# Nanobody swaps against a Bradyrhizobium DUF6894 protein

The target is a DUF6894 family protein from an unclassified Bradyrhizobium.

Target sequence: MARYFFHSKNGKVTLDEEGLELADIDAVREEAYFFGRETVWATPVSEFWAGESQSVWVTDGPNATGETILRLELSATSSP

Starting nanobody, numbered sequentially along the chain: EVQLVESGGGLVQAGGSLRLSCVASGITVRDSALAWYRQPPGNERDWVATIVDDVIKYADSVKGRFTVSRDNAKNTLYLQMNSLEPEDTATYYCWDYFNMIWGQGTLVTVSS

Predicted starting complex, target first:
Amino acid sequence: MARYFFHSKNGKVTLDEEGLELADIDAVREEAYFFGRETVWATPVSEFWAGESQSVWVTDGPNATGETILRLELSATSSP
Amino acid sequence: EVQLVESGGGLVQAGGSLRLSCVASGITVRDSALAWYRQPPGNERDWVATIVDDVIKYADSVKGRFTVSRDNAKNTLYLQMNSLEPEDTATYYCWDYFNMIWGQGTLVTVSS
Repeated sequence: MARYFFHSKNGKVTLDEEGLELADIDAVREEAYFFGRETVWATPVSEFWAGESQSVWVTDGPNATGETILRLELSATSSP
Repeated sequence: EVQLVESGGGLVQAGGSLRLSCVASGITVRDSALAWYRQPPGNERDWVATIVDDVIKYADSVKGRFTVSRDNAKNTLYLQMNSLEPEDTATYYCWDYFNMIWGQGTLVTVSS
């Protein structure tokens, strides 16, 4: 068990101060997947298409301290 | 390819000031999550500061003395270090959280 911190950048920056105790890297990947899915769901459609890429990243320290364990990036491209 | 190159290190007297630069390529400094770390001789790497968009966090040991900033036109991250003390002696590194890439480091030596 170790504590991992889930941060997001999706038009605004949210740094995780609380963290979550998880057993292993597979648990971290699963939690990151669901956290990223919730981030997209929470973004209004117009803001999603108007904004830059979205990121979720996980560190082993609070408030984006520590080293990155993994990152998810979602970006969209459309014709003019 | 992502590259981070630190510069600006050197020898400085206690109480002095120094500005470090981290020039990035392969990323846009404005759009990334970046940090400064330092490694004192014979010790582990210590977190100094993090900047993501307009959110900046500092280690307690450097608050009020160090300032992080960016120059987006030069794609460069800066660390302004004031009121330097001998315990600030370290190799300073920039870190990209998004690409998990370290710079090569720049040595700062603070003499009493």

All structures and binding outcomes here are computed predictions, not assay results.

## Step 1: T50N

Swapping T50N into CDR2 is predicted to weaken binding greatly. The binder's Thr50 only grazes target Ala64, and with the longer amide of Asn50 the nanobody cannot be placed reliably. So faint a contact does not explain the drop. The starting design remains the template, the best design so far.

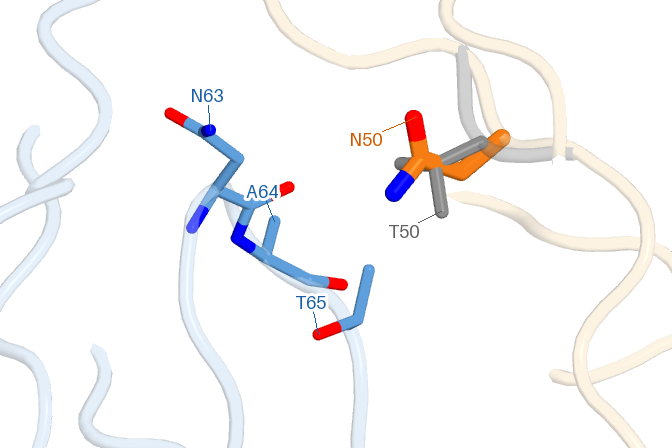
T50N near Asn63, Ala64 and Thr65, with the variant laid onto the earlier pose, the old side chain gray, the new one orange and target residues blue. In every panel, a dashed line is a polar contact in that particular model; the discussion ignores those that don't recur across predictions.

## Step 2: K57L and Y97M

With K57L in CDR2 and Y97M in CDR3, predicted binding is stronger. The binder's Lys57 lies against target Leu15, whereas Leu57 meets Asn63. Tyr97 contacts target Thr59 and Ala64 and hydrogen-bonds to the Ala64 backbone. Met97 gives up that bond and Thr59, but reaches target Trp57 while keeping the Ala64 contact and a main-chain hydrogen bond to Thr68. Binder Trp102 loses its contact with target Glu67.

Flexible methionine may fit well against the tryptophan ring, though either swap could supply the gain. Both enter the template.

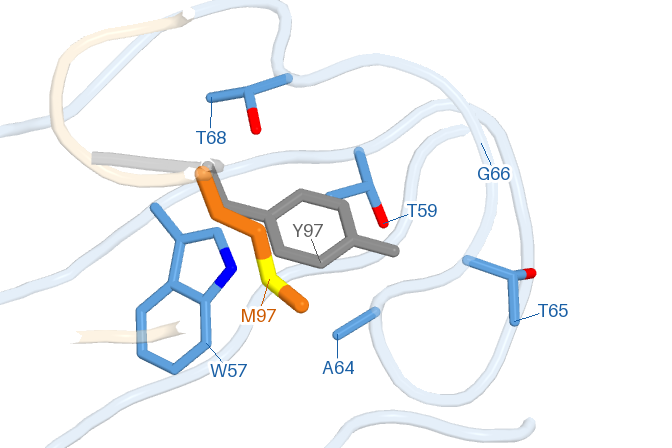
Y97M among target Trp57, Thr59, Ala64, Thr65, Gly66 and Thr68.

## Step 3: W95H and F98D

The CDR3 pair W95H and F98D ranks far lower. In the template, Trp95 just brushes target Gly66 and Thr68, while Phe98 nestles among target Lys9, Ser55, Trp57 and Arg71. The variant has no dependable binding mode. Aspartate might complement the basic residues, but it lacks the ring's broad nonpolar surface, a plausible cause of the loss. Neither swap is kept.

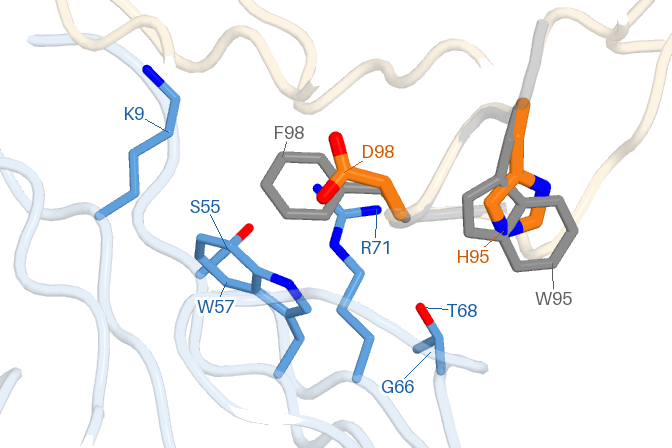
F98D and W95H, laid onto the earlier pose, near target Lys9, Ser55, Trp57, Gly66, Thr68 and Arg71.

## Step 4: L57Y and M97L

Combining L57Y and M97L has a strongly negative predicted effect. The binder's Leu57 had met target Asn63, and Met97 had met Trp57 and Ala64, but the new arrangement is uncertain. Tyrosine may be too bulky at 57, or branched leucine may fit less well than methionine at 97. The template stands.

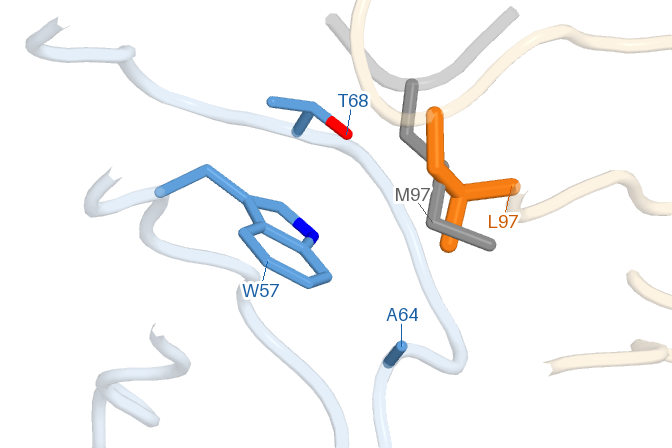
M97L beside target Trp57, Ala64 and Thr68.

## Step 5: D31F and A33K

In CDR1, D31F with A33K makes predicted binding much weaker. The binder's Asp31 and Ala33 make only glancing contact with target Lys9 and Trp57, respectively. Both replacements are larger, and the complex no longer settles convincingly. Crowding, or a charge forced against the tryptophan, could be responsible. Both are discarded.

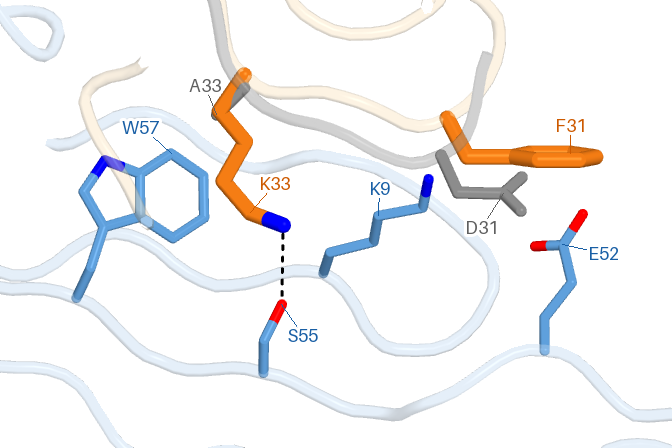
A33K and D31F near target Lys9, Glu52, Ser55 and Trp57.

## Step 6: A33V and F98Y

The swaps A33V and F98Y rank far lower, despite being conservative. Valine adds bulk where the binder's Ala33 skims target Trp57, and tyrosine adds a hydroxyl to the ring lying between target Lys9, Trp57 and Arg71. No reliable placement emerges, perhaps because this region has little spare room. The template is unchanged.

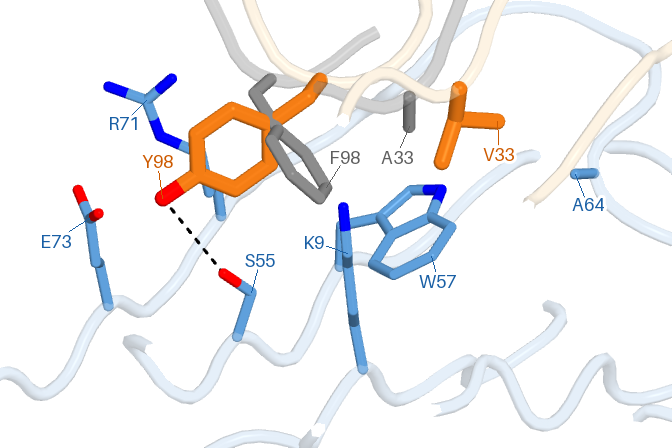
F98Y and A33V with target Lys9, Ser55, Trp57, Ala64, Arg71 and Glu73.

## Step 7: M97N and F98Q

Together, M97N and F98Q are predicted to weaken binding sharply. The binder's Met97 and Phe98 both lean on target Trp57, and with amides in their place the docking becomes uncertain. Removing so much nonpolar surface from around the ring is a likely reason. The pair is dropped.

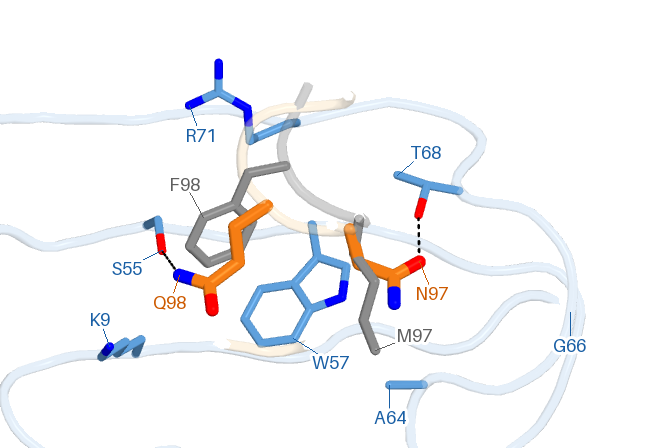
M97N and F98Q around target Trp57, with Lys9, Ser55, Ala64, Gly66, Thr68 and Arg71.

## Step 8: V52I and F98E

For V52I with F98E, predicted binding is far weaker. The binder's Val52 in CDR2 rests against target Val13 and Trp57. Isoleucine enlarges it, while glutamate replaces the ring at 98, and the variant cannot be positioned with confidence. As with aspartate, an acid near target Lys9 and Arg71 brings no evident rescue. Neither swap carries forward.

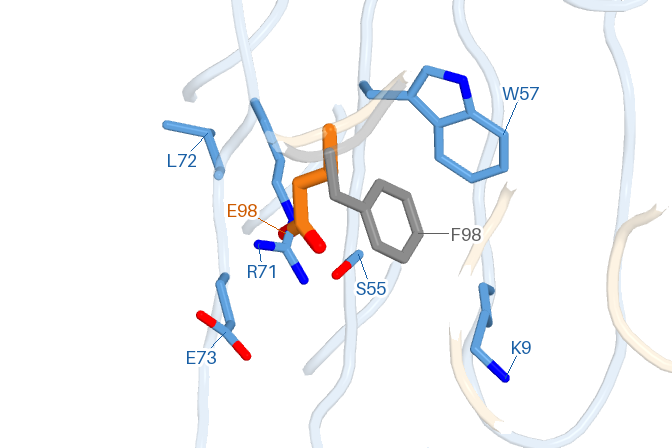
F98E, laid onto the earlier pose, near target Lys9, Ser55, Trp57, Arg71, Leu72 and Glu73.

## Step 9: D53G and L57F

The predicted effect of D53G and L57F, both in CDR2, is strongly negative. The binder's Asp53 contacts target Val13 and forms a salt bridge with Lys9, which glycine cannot do. Phenylalanine puts a ring where Leu57 met target Asn63. Either change might explain why the binding mode becomes unclear. The template holds.

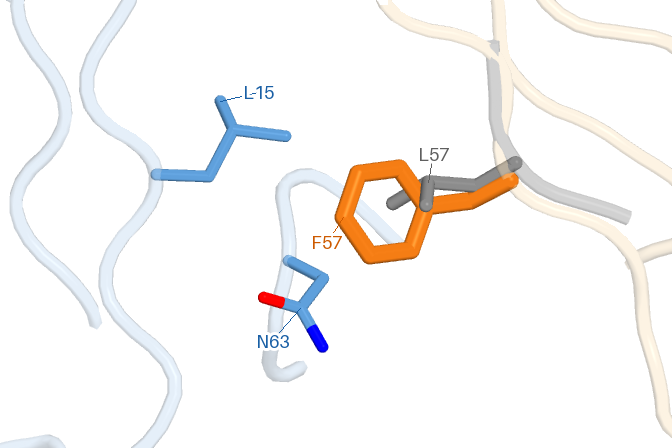
L57F near target Leu15 and Asn63.

## Step 10: D31S and F98Y

Pairing D31S with F98Y ranks far lower and leaves the complex poorly defined. The binder's Asp31 hardly reaches target Lys9, so suspicion falls on the hydroxyl added to the well-surrounded Phe98, although the pair cannot separate the two. Both are set aside.

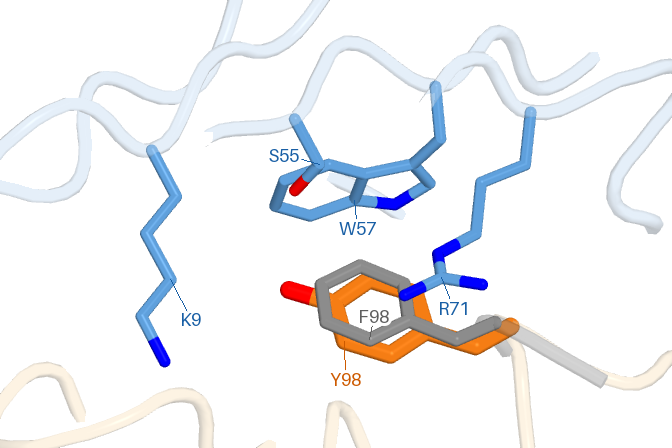
F98Y beside target Lys9, Ser55, Trp57 and Arg71.

## Step 11: V52L and F98Y

With V52L and F98Y, predicted binding is again much weaker. Both swaps enlarge binder side chains that touch target Trp57, and no trustworthy arrangement replaces the old one. A snug fit around that ring would account for this. The template stays.

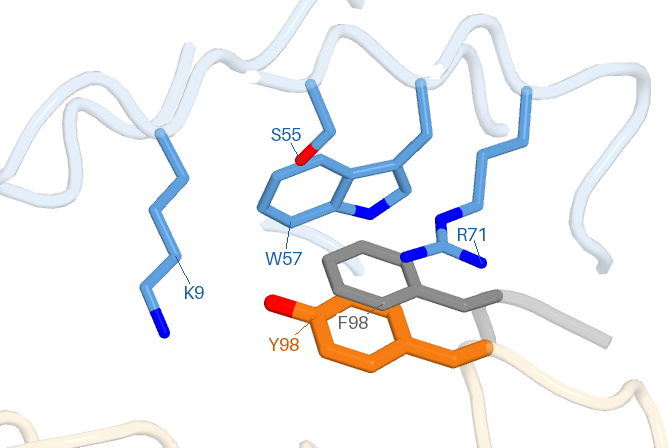
Target Lys9, Ser55, Trp57 and Arg71 around F98Y.

## Step 12: T28N and D31T

The CDR1 swaps T28N and D31T are predicted to strengthen binding. Binder position 28 makes no lasting target contact before or after. Where Asp31 grazed target Lys9, Thr31 rests against Glu52, and the binder's Arg30 gains a salt bridge to that glutamate.

In the starting design, Asp31 sat close to the like charge of Glu52, so removing the acid may let the loop approach. A contribution from Asn28 cannot be excluded. Both join the template.

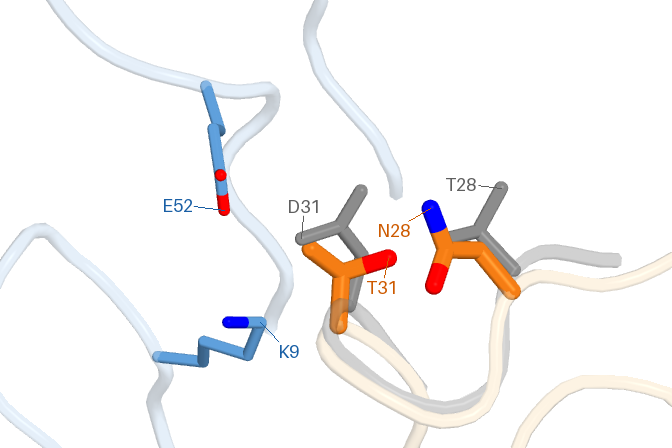
D31T and T28N with target Lys9 and Glu52.

## Step 13: V52W and W95S

Introducing V52W and W95S ranks the design far lower. The binder's Trp52 keeps valine's partners, target Val13 and Trp57, and spreads to His7, Ser8, Lys9, Leu15 and Ser55. Ser95 loses the faint contacts of Trp95. Binder Ala33 and Leu57 gain contact with target Trp57 and Leu15, respectively, but Met97 leaves Ala64, and Phe98 leaves Lys9 and Ser55.

The large ring may displace CDR3, or the loop may need Trp95 for support. Wider contact is no benefit here, and the template is retained.

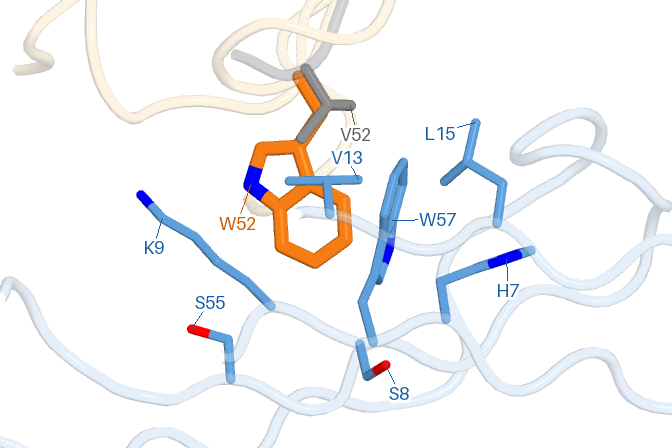
V52W against target His7, Ser8, Lys9, Val13, Leu15, Ser55 and Trp57.

## Step 14: M100L

On its own, M100L in CDR3 is predicted to weaken binding. Leucine touches target Thr68 as methionine does, and binder Val55 and Leu57 even gain contact with target Leu15. These contacts do not explain the decline, though an unbranched chain may fit better. Met100 stays.

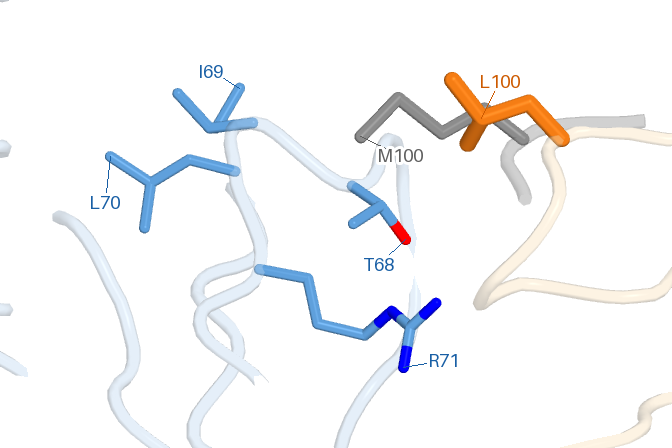
M100L alongside target Thr68, Ile69, Leu70 and Arg71.

## Step 15: W95Y and F98R

The predicted effect of W95Y with F98R is strongly negative. Tyrosine shrinks the binder's ring near target Gly66 and Thr68, while arginine brings positive charge to where Phe98 met Lys9 and Arg71. Repulsion and the lost phenyl ring could explain why no clear docking remains. Neither is adopted.

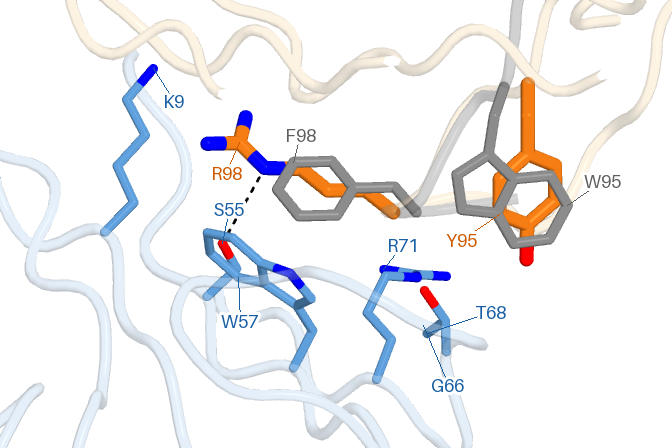
F98R and W95Y near target Lys9, Ser55, Trp57, Gly66, Thr68 and Arg71.

## Step 16: M97Q and M100I

Predicted binding is weaker with M97Q and M100I. The binder's Gln97 keeps the main-chain bond to target Thr68, but trades methionine's nonpolar contacts for hydrogen bonds to Trp57 and the Ala64 backbone. Ile100 still touches Thr68, and binder Ala33 gains contact with Trp57. The new bonds may not repay the cost of burying an amide, or branching at 100 may again be unfavorable. Both methionines remain.

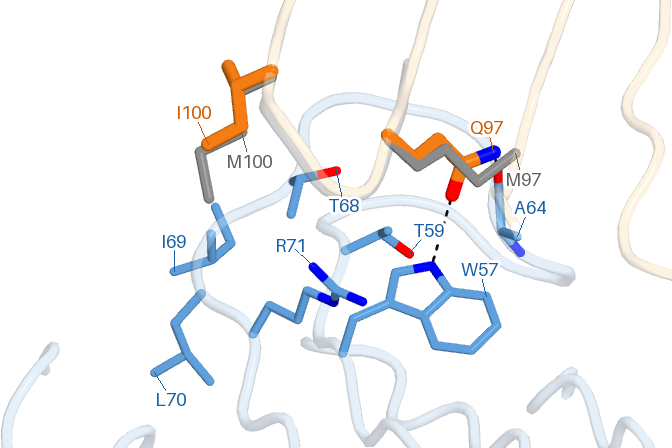
M97Q and M100I with target Trp57, Thr59, Ala64 and Thr68 through Arg71.

## Step 17: R30K and F98Y

The combination of R30K and F98Y ranks far lower, with no credible placement. Lysine retains the charge the binder's Arg30 uses to pair with target Glu52, but is shorter. Tyr98 has now accompanied large losses with varied partners, which implicates it without isolating it. The template is kept.

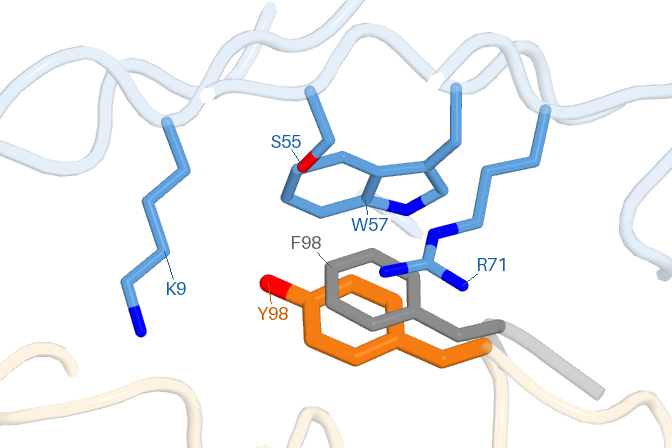
F98Y among target Lys9, Ser55, Trp57 and Arg71.

## Step 18: T50N

On the current template, T50N is predicted to strengthen binding. The binder's Thr50 only skims target Asn63 and Ala64, whereas Asn50 hydrogen-bonds to the Asn63 backbone.

The same swap ranked far lower in step 1, so its effect depends on the background. The intervening swaps, perhaps Leu57 beside target Asn63, may bring the loop within the amide's reach. Asn50 is carried forward.

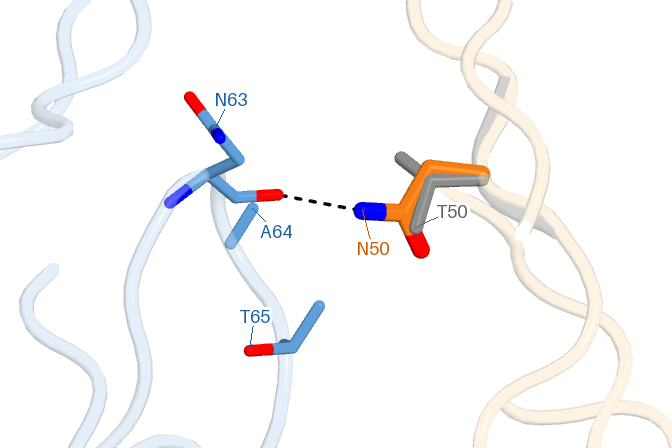
T50N beside target Asn63, Ala64 and Thr65.

## The resulting design

The best design carries T28N, D31T, T50N, K57L and Y97M. It ranks far higher than the start, and its interface is predicted with confidence.

Final sequence: EVQLVESGGGLVQAGGSLRLSCVASGINVRTSALAWYRQPPGNERDWVANIVDDVILYADSVKGRFTVSRDNAKNTLYLQMNSLEPEDTATYYCWDMFNMIWGQGTLVTVSS

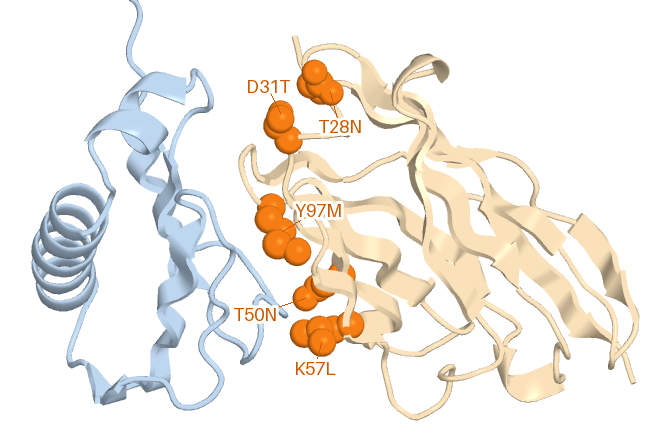
The whole final complex, with the target pale blue, the binder pale orange and side chains that differ from the start as orange spheres.

## What this target wants

The predictions favor nonpolar side chains around target Trp57: valine at binder position 52, methionine at 97 and phenylalanine at 98. Methionine is also preferred at 100, where it ends up against target Thr68 and Leu70.

Around this core, they favor complementary charges, with binder Asp53 facing target Lys9 and Arg30 facing Glu52, next to a neutral Thr31. The target loop from Asn63 to Gly66 is held by binder Leu57 and framework Trp47, and by hydrogen bonds to its backbone from Tyr37 and, in a suitable background, Asn50.

The predictions disfavor replacing the binder's Phe98, even with tyrosine. They also argue against enlarging Ala33 or Val52, shrinking Trp95, placing aromatics at 57, or using amides at 97 and branched chains at 100. Most of these warnings come from paired swaps, so the blame on any single residue remains an inference.